# Reading a Two-Helix Binder Against a Cupin Domain Protein

The target is a cupin domain protein from Sulfitobacter sp. THAF37; the sequence shown may be one domain of it. Structures and binding outcomes alike are predictions from computed models of the two proteins together, not measurements.

Target sequence: MVRRGARRTIGSNMAGLVEELLSPDLTDDFEVVHSTFQPHSRITDSVIRPTQEVGYLVSGQLEVEIEGTTHLLTPGDSFRVRGEAFRWANPFDTPAVAIWVIAPPVY

Starting binder: SGLSKRERAEQERREALAKLRRNMGIIARRIAERVEEEIRMLPGGGDEERARREIRERLEAEKEDMYEDLYRSMVEKHPRHAEELRAVYVEMRQ

Co-folded model of the target and the binder:
Amino acid sequence: MVRRGARRTIGSNMAGLVEELLSPDLTDDFEVVHSTFQPHSRITDSVIRPTQEVGYLVSGQLEVEIEGTTHLLTPGDSFRVRGEAFRWANPFDTPAVAIWVIAPPVY
Amino acid sequence: SGLSKRERAEQERREALAKLRRNMGIIARRIAERVEEEIRMLPGGGDEERARREIRERLEAEKEDMYEDLYRSMVEKHPRHAEELRAVYVEMRQ
């Protein structure tokens, strides 16, 4: 059980991305992450991870680039990243909130 | 599957040990990255040495907490392999 106030913060808040671990520990073959993308934030370089990931946008809007193709996400949208080059931007005035399922864990 | 009881136990053992090693390695690497990133974001001047020590101490405590939760859950899930899991855990903490 992980209560909202007891989530582990993961990452270093780089580029305006705040990440919290929803998984109680790293025993599973996957991890679940709560991500907040602050307004007017982005990463400049694409990232590639040796993982299978599904993201689900809970609130706000988020631009994602997957293998060079840009998509605008709105609440309720989901997407997959399976080793593709991935980049994101929140050029909007509100935070974007997403839930990620990531396998294997990368923490 | 068509695996025998002995073969399933051996597969479970290999998978549990490999997962413990991999996920402890992931935790350690990620914590080290966060230490470097937080130190890089420190403002110049002031008591920088104390601030660096505080960052390292906090993130080391977080690593220990993650390790302990991971180890305990692995042993609870795989009680037949607890001795080997402990050996891996001790090795990886060095």
């Amino acid at each position: 059980m992980v209560r909202r106030g007891a989530r582990r913060t993961i990452g270093s808040n780089m580029a305006g991305l705040v990440e919290e671990l929803l998984s109680p520990d790293l025993t599973d073959d996957f991890e679940v992450v709560h991500s907040t993308f602050q307004p007017h934030s982005r990463i400049t370089d694409s990232v590639i991870r040796p993982t299978q990931e599904v993201g689900y946008l809970v609130s706000g809007q988020l631009e994602v680039e997957i293998e060079g193709t840009t998509h605008l996400l709105t609440p309720g949208d989901s997407f997959r990243v399976r080793g593709e080059a991935f980049r994101w931007a929140n050029p909007f005035d509100t935070p974007a909130v997403a839930i990620w399922v990531i396998a294997p864990p990368v923490y | 599957s068509g695996l025998s009881k002995r073969e399933r136990a051996e597969q479970e053992r290999r998978e549990a040990l490999a997962k413990l090693r991999r996920n402890m390695g992931i935790i350690a690497r990620r914590i080290a990255e966060r230490v470097e990133e937080e130190i890089r974001m420190l403002p110049g001047g002031g008591d920088e040495e104390r601030a660096r020590r505080e960052i390292r101490e906090r993130l080391e405590a977080e690593k220990e907490d993650m390790y302990e939760d991971l180890y305990r859950s692995m042993v609870e899930k795989h009680p037949r392999h607890a001795e080997e899991l402990r050996a891996v855990y001790v090795e990886m903490r060095q």

How does the starting design sit? Two binder helices lie across three target loop stretches: Arg8 to Met14, Asp25 to Asp29, and Pro105 to Tyr107. On the first helix, binder Lys19 pairs with target Asp29, Ile26 rests on target Pro105 and Val106, and Arg30 and Ile31 meet target Tyr107. On the second, binder Asp65 and Asp69 face target Arg8, while Met66, Leu70 and Met74 cover target Leu26, Thr27 and Tyr107 between them. This design is the first reference. Each trial changes the current reference, and a variant replaces it only if it is predicted to bind better.

## 1. Arg22→Ala and Leu70→Met

Which way does binding move when helix 1 takes Arg22→Ala and helix 2 takes Leu70→Met? It is predicted to deteriorate by a large margin, so the reference stays. Binder Arg22 had no steady partner, while Leu70 lay against target Thr27. The variant's model settles into no clear arrangement, so the contacts cannot say which mutation does the harm.

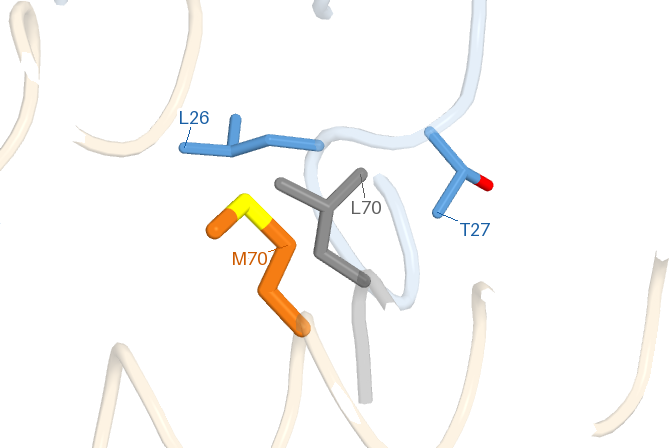
Close-up of Leu70→Met, with the old side chain in gray, the new one in orange, and target Leu26 and Thr27 in blue. Dashes in these pictures mark polar contacts in a single prediction; a bond that most other predictions lack is treated as absent in the text.

## 2. Lys19→Asn and Met74→Phe

Do Lys19→Asn on helix 1 and Met74→Phe on helix 2 affect how the binder binds? They seem to: binding is predicted to weaken greatly, and the reference is kept. Binder Lys19 had paired with target Asp29 and hydrogen-bonded to the backbone of target Thr27, which Met74 also touched. Asparagine is shorter and uncharged, so losing the charge pairing may contribute, but the two mutations are not separated.

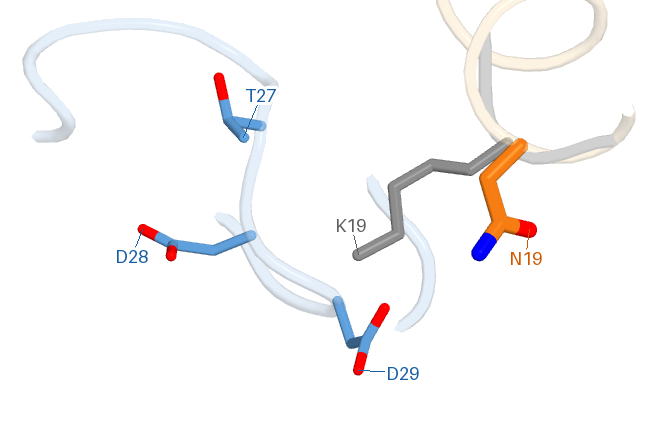
Close-up of Lys19→Asn, the variant laid onto the earlier design's pose, with target Thr27, Asp28 and Asp29.

## 3. Arg30→Gln and Ser73→His

Would Arg30→Gln on helix 1 with Ser73→His on helix 2 give a better binder? No, a much worse one is predicted, and the reference is unchanged. Binder Arg30 had lain against target Tyr107 and hydrogen-bonded to its backbone; Ser73 had hydrogen-bonded to target Asp25. With no reliable arrangement for the variant, its contacts do not explain the loss or assign it to either mutation.

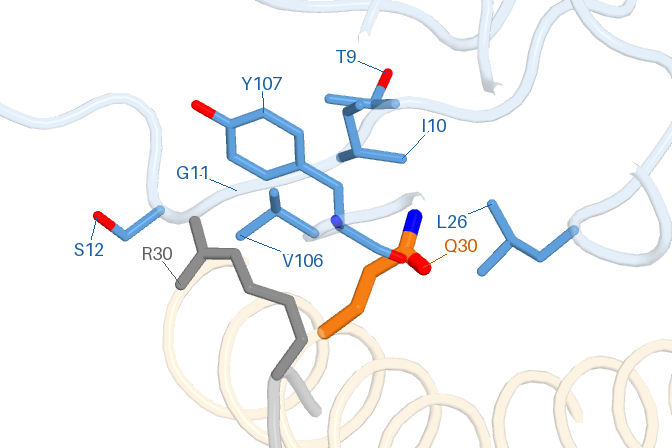
Close-up of Arg30→Gln, with target Thr9, Ile10, Gly11, Ser12, Leu26, Val106 and Tyr107.

## 4. Ile39→Leu and Asp65→Ser

Do Ile39→Leu on helix 1 and Asp65→Ser on helix 2 compromise recognition? No, recognition is predicted to improve greatly, and this variant becomes the reference. Position 39 has no steady target contact before or after. At 65, a salt bridge to target Arg8 gives way to a hydrogen bond, while binder Lys77 gains a salt bridge with target Asp25. Perhaps the smaller, neutral serine suits this spot because binder Asp69 already offers Arg8 a negative charge.

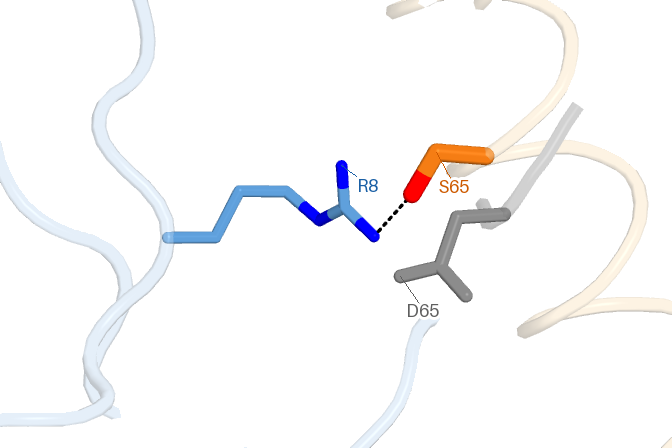
Close-up of Asp65→Ser beside target Arg8.

## 5. Lys19→Leu and Ser73→Leu

Is binding increased, decreased or unchanged by Lys19→Leu on helix 1 and Ser73→Leu on helix 2? Decreased, by a large predicted margin, so the reference stands. Leucine at 19 still touches target Thr27 but loses the salt bridge with target Asp29 and the hydrogen bond to the Thr27 backbone. Leucine at 73 still lies against target Asp25. Greasy side chains probably suit these acidic neighbors poorly, though the pair leaves the blame shared.

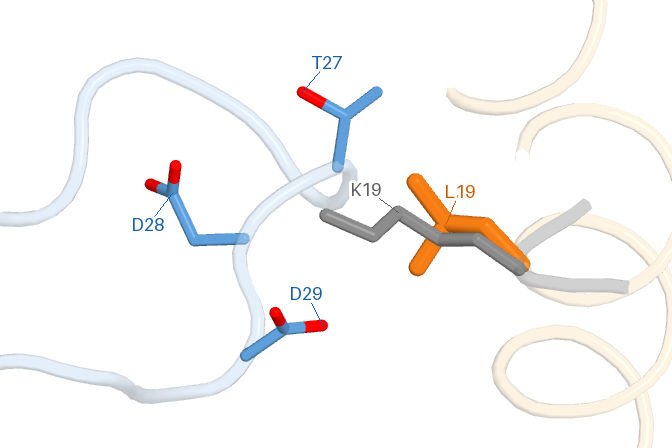
Close-up of Lys19→Leu, with target Thr27, Asp28 and Asp29.

## 6. Arg22→Lys, Glu37→Asp and Asp69→Glu

What direction does binding take with Arg22→Lys and Glu37→Asp on helix 1 and Asp69→Glu on helix 2? No directional change is predicted, and the reference is retained. Lysine at 22 keeps only a light touch on target Asp29 in place of arginine's salt bridge. Aspartate at 37 loses the hydrogen bond to target Ser12. Glutamate at 69 keeps the salt bridge with target Arg8 and also reaches target Leu26. All three mutations preserve charge, which may be why the set is tolerated.

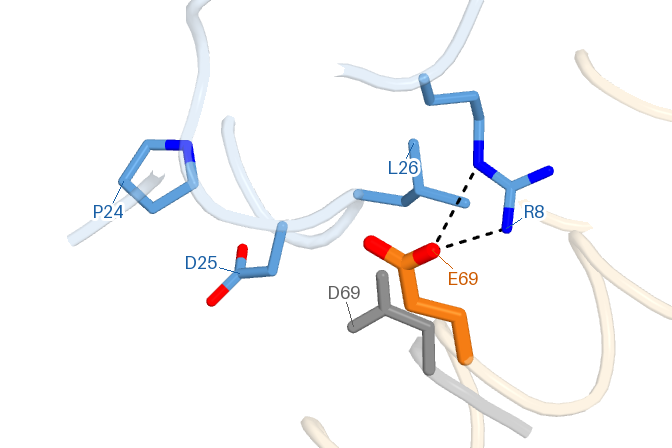
Close-up of Asp69→Glu, with target Arg8, Pro24, Asp25 and Leu26.

## 7. Ser65→Asp

Does returning helix 2 position 65 to aspartate, Ser65→Asp, affect binding? It seems to: binding is predicted to weaken greatly, and serine stays in the reference. Serine had hydrogen-bonded to target Arg8; the aspartate variant has no dependable modeled arrangement. Opposite charges should attract, so the contacts do not explain the loss. As a single mutation, though, it ties much of the gain in trial 4 to serine at 65.

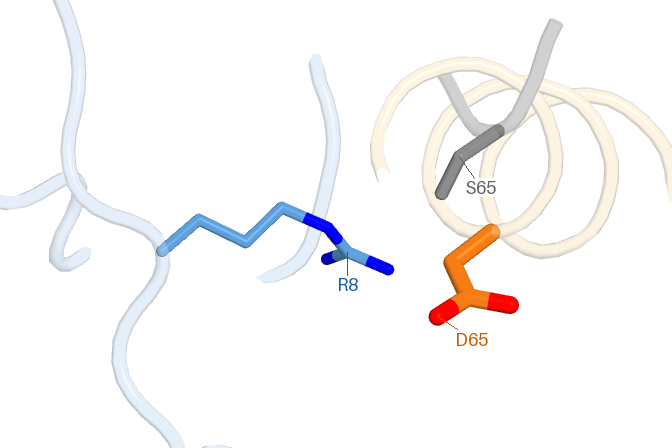
Close-up of Ser65→Asp beside target Arg8.

## 8. Asn23→His, Arg34→Asn and Leu70→Ile

Would Asn23→His and Arg34→Asn on helix 1, with Leu70→Ile on helix 2, give a better binder? Yes, a better binder is predicted, and it becomes the reference. Histidine keeps the hydrogen bond to the backbone of target Leu26 and adds contact with target Thr27. Asparagine at 34 gives up a hydrogen bond to the Gly11 backbone but rests against target Gly11 and Ser12. Isoleucine at 70 keeps target Leu26 and loses Thr27. Histidine's larger ring may help, but the three mutations arrive together.

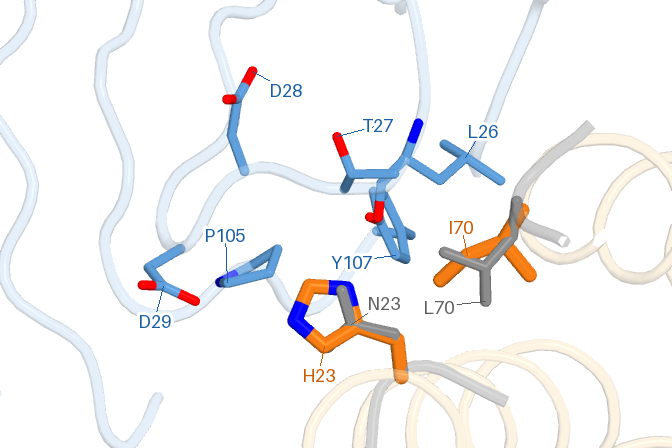
Close-up of Asn23→His and Leu70→Ile, with target Leu26, Thr27, Asp28, Asp29, Pro105 and Tyr107.

## 9. Lys77→Phe

Does Lys77→Phe, on helix 2, compromise recognition? No, recognition is predicted to be about the same, and the reference remains. Lysine's salt bridge with target Asp25 and hydrogen bond to target Thr27 disappear, yet phenylalanine still lies against both residues. Its broad ring may make up in contact what it gives up in charge.

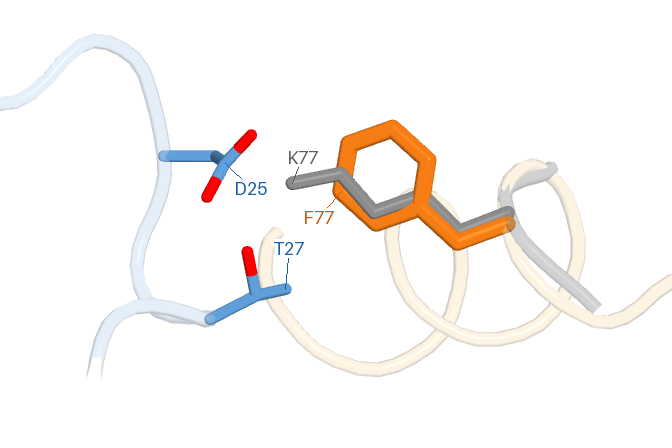
Close-up of Lys77→Phe, with target Asp25 and Thr27.

## 10. Arg30→Gln, Glu38→Ala and Glu62→Gly

How would you classify Arg30→Gln and Glu38→Ala on helix 1 combined with Glu62→Gly on helix 2? Binding is predicted to be greatly decreased, so the reference holds. Binder Arg30 had met target Tyr107, Glu38 had rested on target Met14, and Glu62 had only grazed target Arg8, Thr9 and Ile10. Glycine tends to loosen helices, which may contribute, but nothing here isolates it.

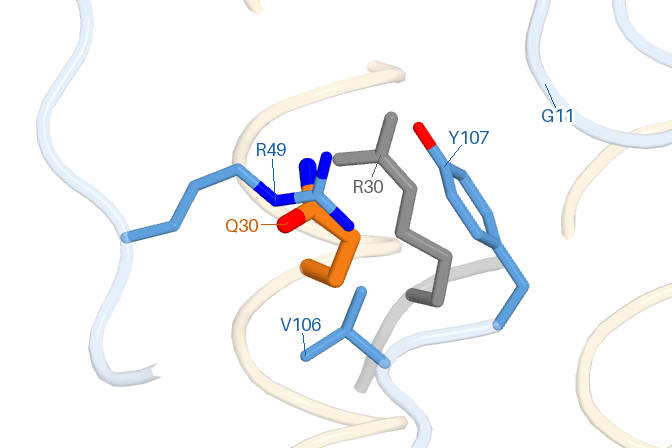
Close-up of Arg30→Gln, with target Gly11, Arg49, Val106 and Tyr107.

## 11. Arg22→Ala, Glu38→Gly and Met66→Val

Which way does binding go with Arg22→Ala and Glu38→Gly on helix 1 and Met66→Val on helix 2? It is predicted to deteriorate greatly, and the reference is kept. At stake were a salt bridge from binder Arg22 to target Asp29, contact between Glu38 and target Met14, and Met66's contact with target Arg8, Leu26 and Tyr107. Valine is smaller than methionine and may fill that junction less well, but the three effects remain tangled.

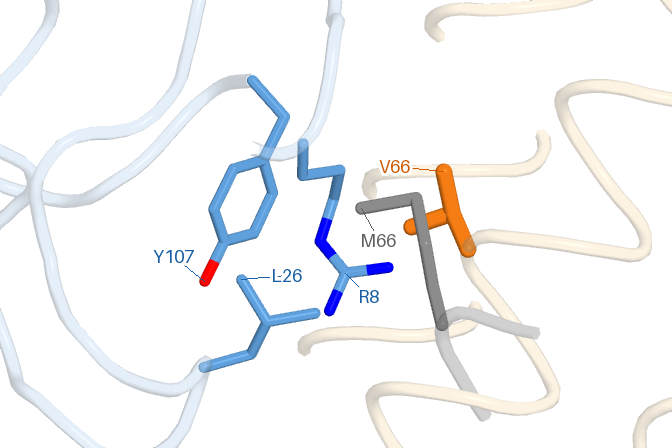
Close-up of Met66→Val, with target Arg8, Leu26 and Tyr107.

## 12. Glu37→Gln

Does Glu37→Gln, on helix 1, change how the binder binds? It doesn't appear to, according to the prediction, and the reference carries on. The hydrogen bond to target Ser12 is lost, but contact with target Met14 remains. Glutamine is nearly the same size as glutamate, which may be enough here.

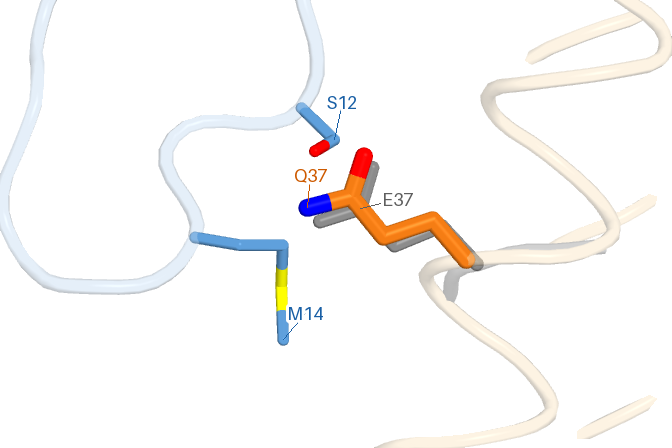
Close-up of Glu37→Gln, with target Ser12 and Met14.

## 13. Arg30→Glu, Glu37→Gln and Ser65→Asp

Would Arg30→Glu and Glu37→Gln on helix 1, with Ser65→Asp on helix 2, make a better binder? No, a much worse one is predicted, and the reference stays put. Glutamate at 30 still touches target Tyr107 but loses the hydrogen bond to its backbone, and glutamine at 37 only grazes target Ser12. Aspartate at 65 does form a salt bridge with target Arg8. Since that mutation alone was harmful in trial 7, it is a likely contributor, salt bridge or not.

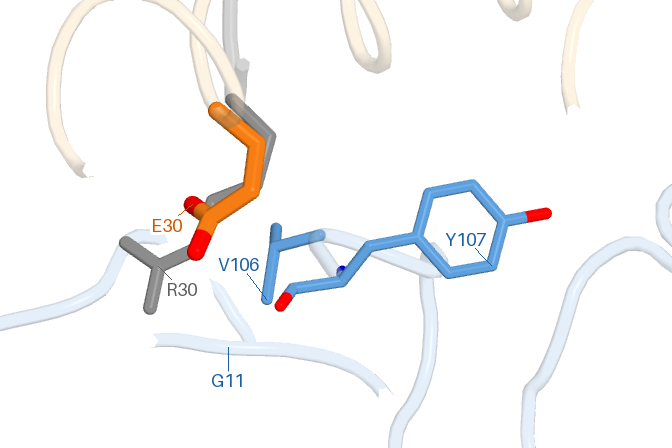
Close-up of Arg30→Glu, with target Gly11, Val106 and Tyr107.

## 14. Glu38→Lys

Does reversing the charge on helix 1 with Glu38→Lys compromise recognition? No, recognition is predicted to be essentially unaffected, and the reference does not change. Contact with target Met14 is exchanged for contact with target Ser12 and a hydrogen bond to its backbone. The new contacts may simply offset the old, suggesting that this spot does not demand a negative charge.

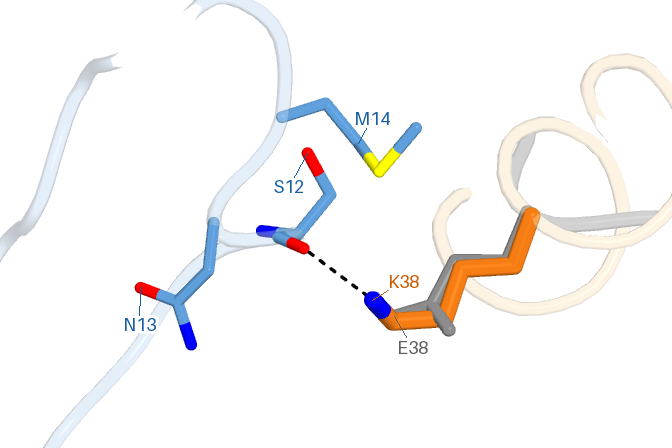
Close-up of Glu38→Lys, with target Ser12, Asn13 and Met14.

## 15. Ile70→Leu

Is binding increased, decreased or unchanged by Ile70→Leu on helix 2? Increased, the prediction says, and the variant becomes the reference. Isoleucine touched target Leu26; leucine touches both Leu26 and Thr27. The two side chains are equally greasy but differently branched, so shape is the likely reason. It also suggests that the gain in trial 8 did not come from isoleucine.

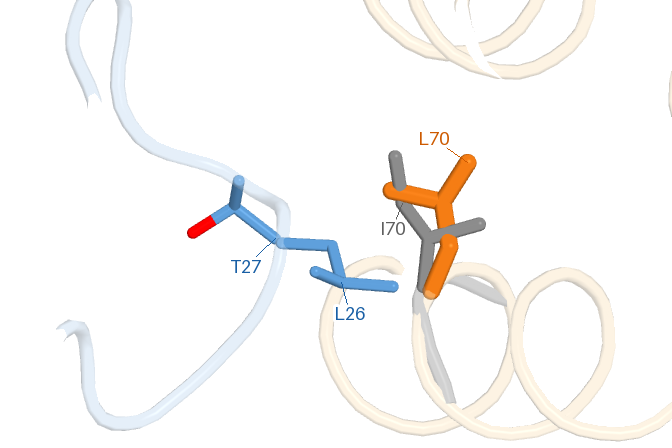
Close-up of Ile70→Leu, with target Leu26 and Thr27.

## 16. Ser65→Ala, Leu70→Ala and Lys77→Asp

What direction does binding take when helix 2 receives Ser65→Ala, Leu70→Ala and Lys77→Asp? It is predicted to deteriorate greatly, leaving the reference in place. The reference had a hydrogen bond from binder Ser65 to target Arg8, Leu70 against target Leu26 and Thr27, and a salt bridge from Lys77 to target Asp25. Aspartate at 77 would put like charges together, a plausible part of the loss, but not a proven one.

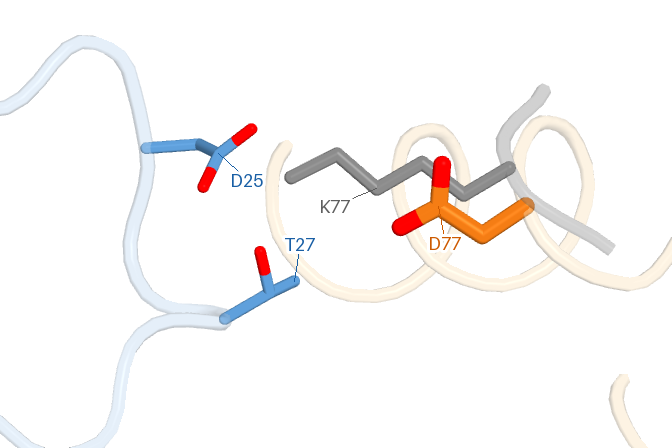
Close-up of Lys77→Asp, with target Asp25 and Thr27.

## 17. Arg30→Ala

Does Arg30→Ala alone, on helix 1, affect binding? It doesn't appear to in the prediction, and the reference is unchanged. Alanine loses the hydrogen bond to the backbone of target Tyr107 but still touches that residue, while binder Asn34 and Glu37 move into contact with target Ser12. Arginine's long charged side chain therefore seems dispensable here.

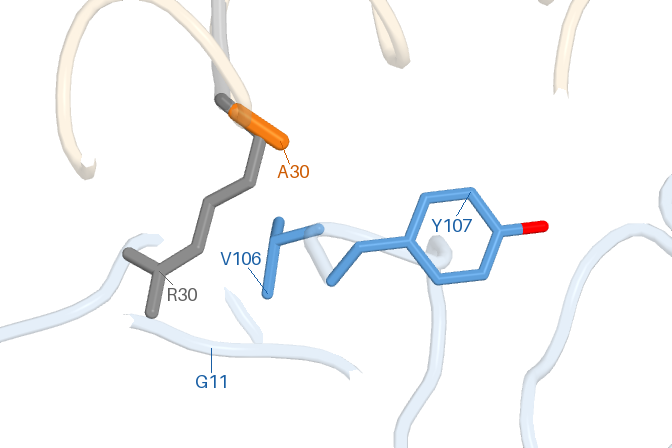
Close-up of Arg30→Ala, with target Gly11, Val106 and Tyr107.

## 18. Asp69→Leu and Leu70→Asp

Would swapping helix 2 neighbors, Asp69→Leu with Leu70→Asp, give a better binder? No, a far worse one is predicted, so the reference remains. Binder Asp69 had formed a salt bridge with target Arg8, and Leu70 had covered target Leu26 and Thr27. The swap probably sets grease where charge was useful and charge where grease was, though the mutations are not tested apart.

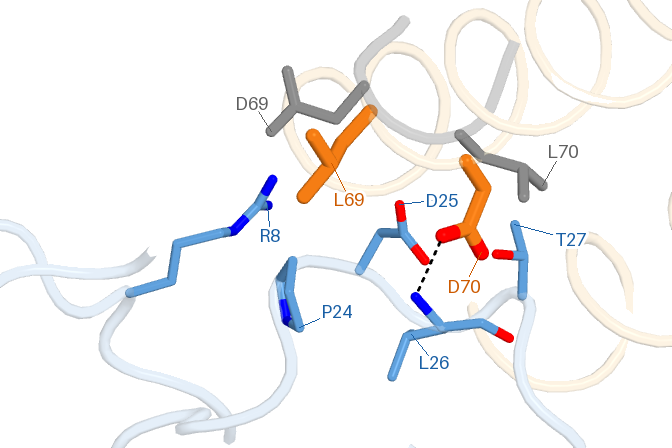
Close-up of Leu70→Asp and Asp69→Leu, with target Arg8, Pro24, Asp25, Leu26 and Thr27.

## 19. Ile26→Arg and Asp69→Glu

Do Ile26→Arg on helix 1 and Asp69→Glu on helix 2 compromise recognition? Yes, recognition is predicted to be plainly worse, and the reference is kept. Arginine touches target Pro104 and Pro105 and hydrogen-bonds to the Pro105 backbone, but loses contact with target Val106 and Tyr107. Glutamate keeps the salt bridge with target Arg8. A charged side chain probably suits this greasy patch less well than isoleucine.

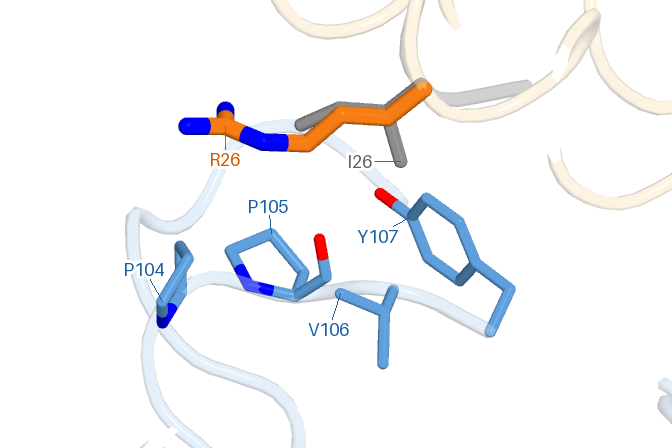
Close-up of Ile26→Arg, with target Pro104, Pro105, Val106 and Tyr107.

## What this target wants from a binder

The best design overall is the reference set in trial 15, predicted to bind far better than the start. It differs from the start by Asn23→His, Arg34→Asn, Ile39→Leu and Asp65→Ser; position 70 is leucine again.

Final binder: SGLSKRERAEQERREALAKLRRHMGIIARRIAENVEEELRMLPGGGDEERARREIRERLEAEKESMYEDLYRSMVEKHPRHAEELRAVYVEMRQ

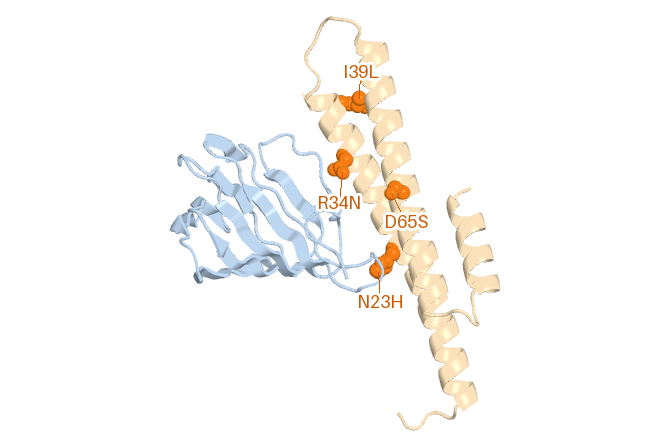
The whole final complex, with the target in pale blue, the binder in pale orange, and side chains that differ from the start as orange spheres.

The predictions favor a small, neutral serine at binder position 65 beside target Arg8, and disfavor aspartate there. They favor leucine over isoleucine at 70, against target Leu26 and Thr27. A greasy side chain at 26 looks suited to target Pro105, Val106 and Tyr107, and an acid at 69 to target Arg8, where aspartate or glutamate can form the salt bridge. Those two lessons rest on combined mutations, as does the case for keeping lysine at 19 near target Asp29 and methionine at 66 near target Leu26 and Tyr107. Histidine at 23 and asparagine at 34 arrived in an improved set, but their separate shares are unknown.

Other positions look forgiving: 30 accepts alanine, 37 glutamine, 38 lysine and 77 phenylalanine, each with little predicted change. What seems best avoided is charge in the greasy contacts, an acid at 77 facing target Asp25, and the assumption that a new salt bridge must strengthen binding.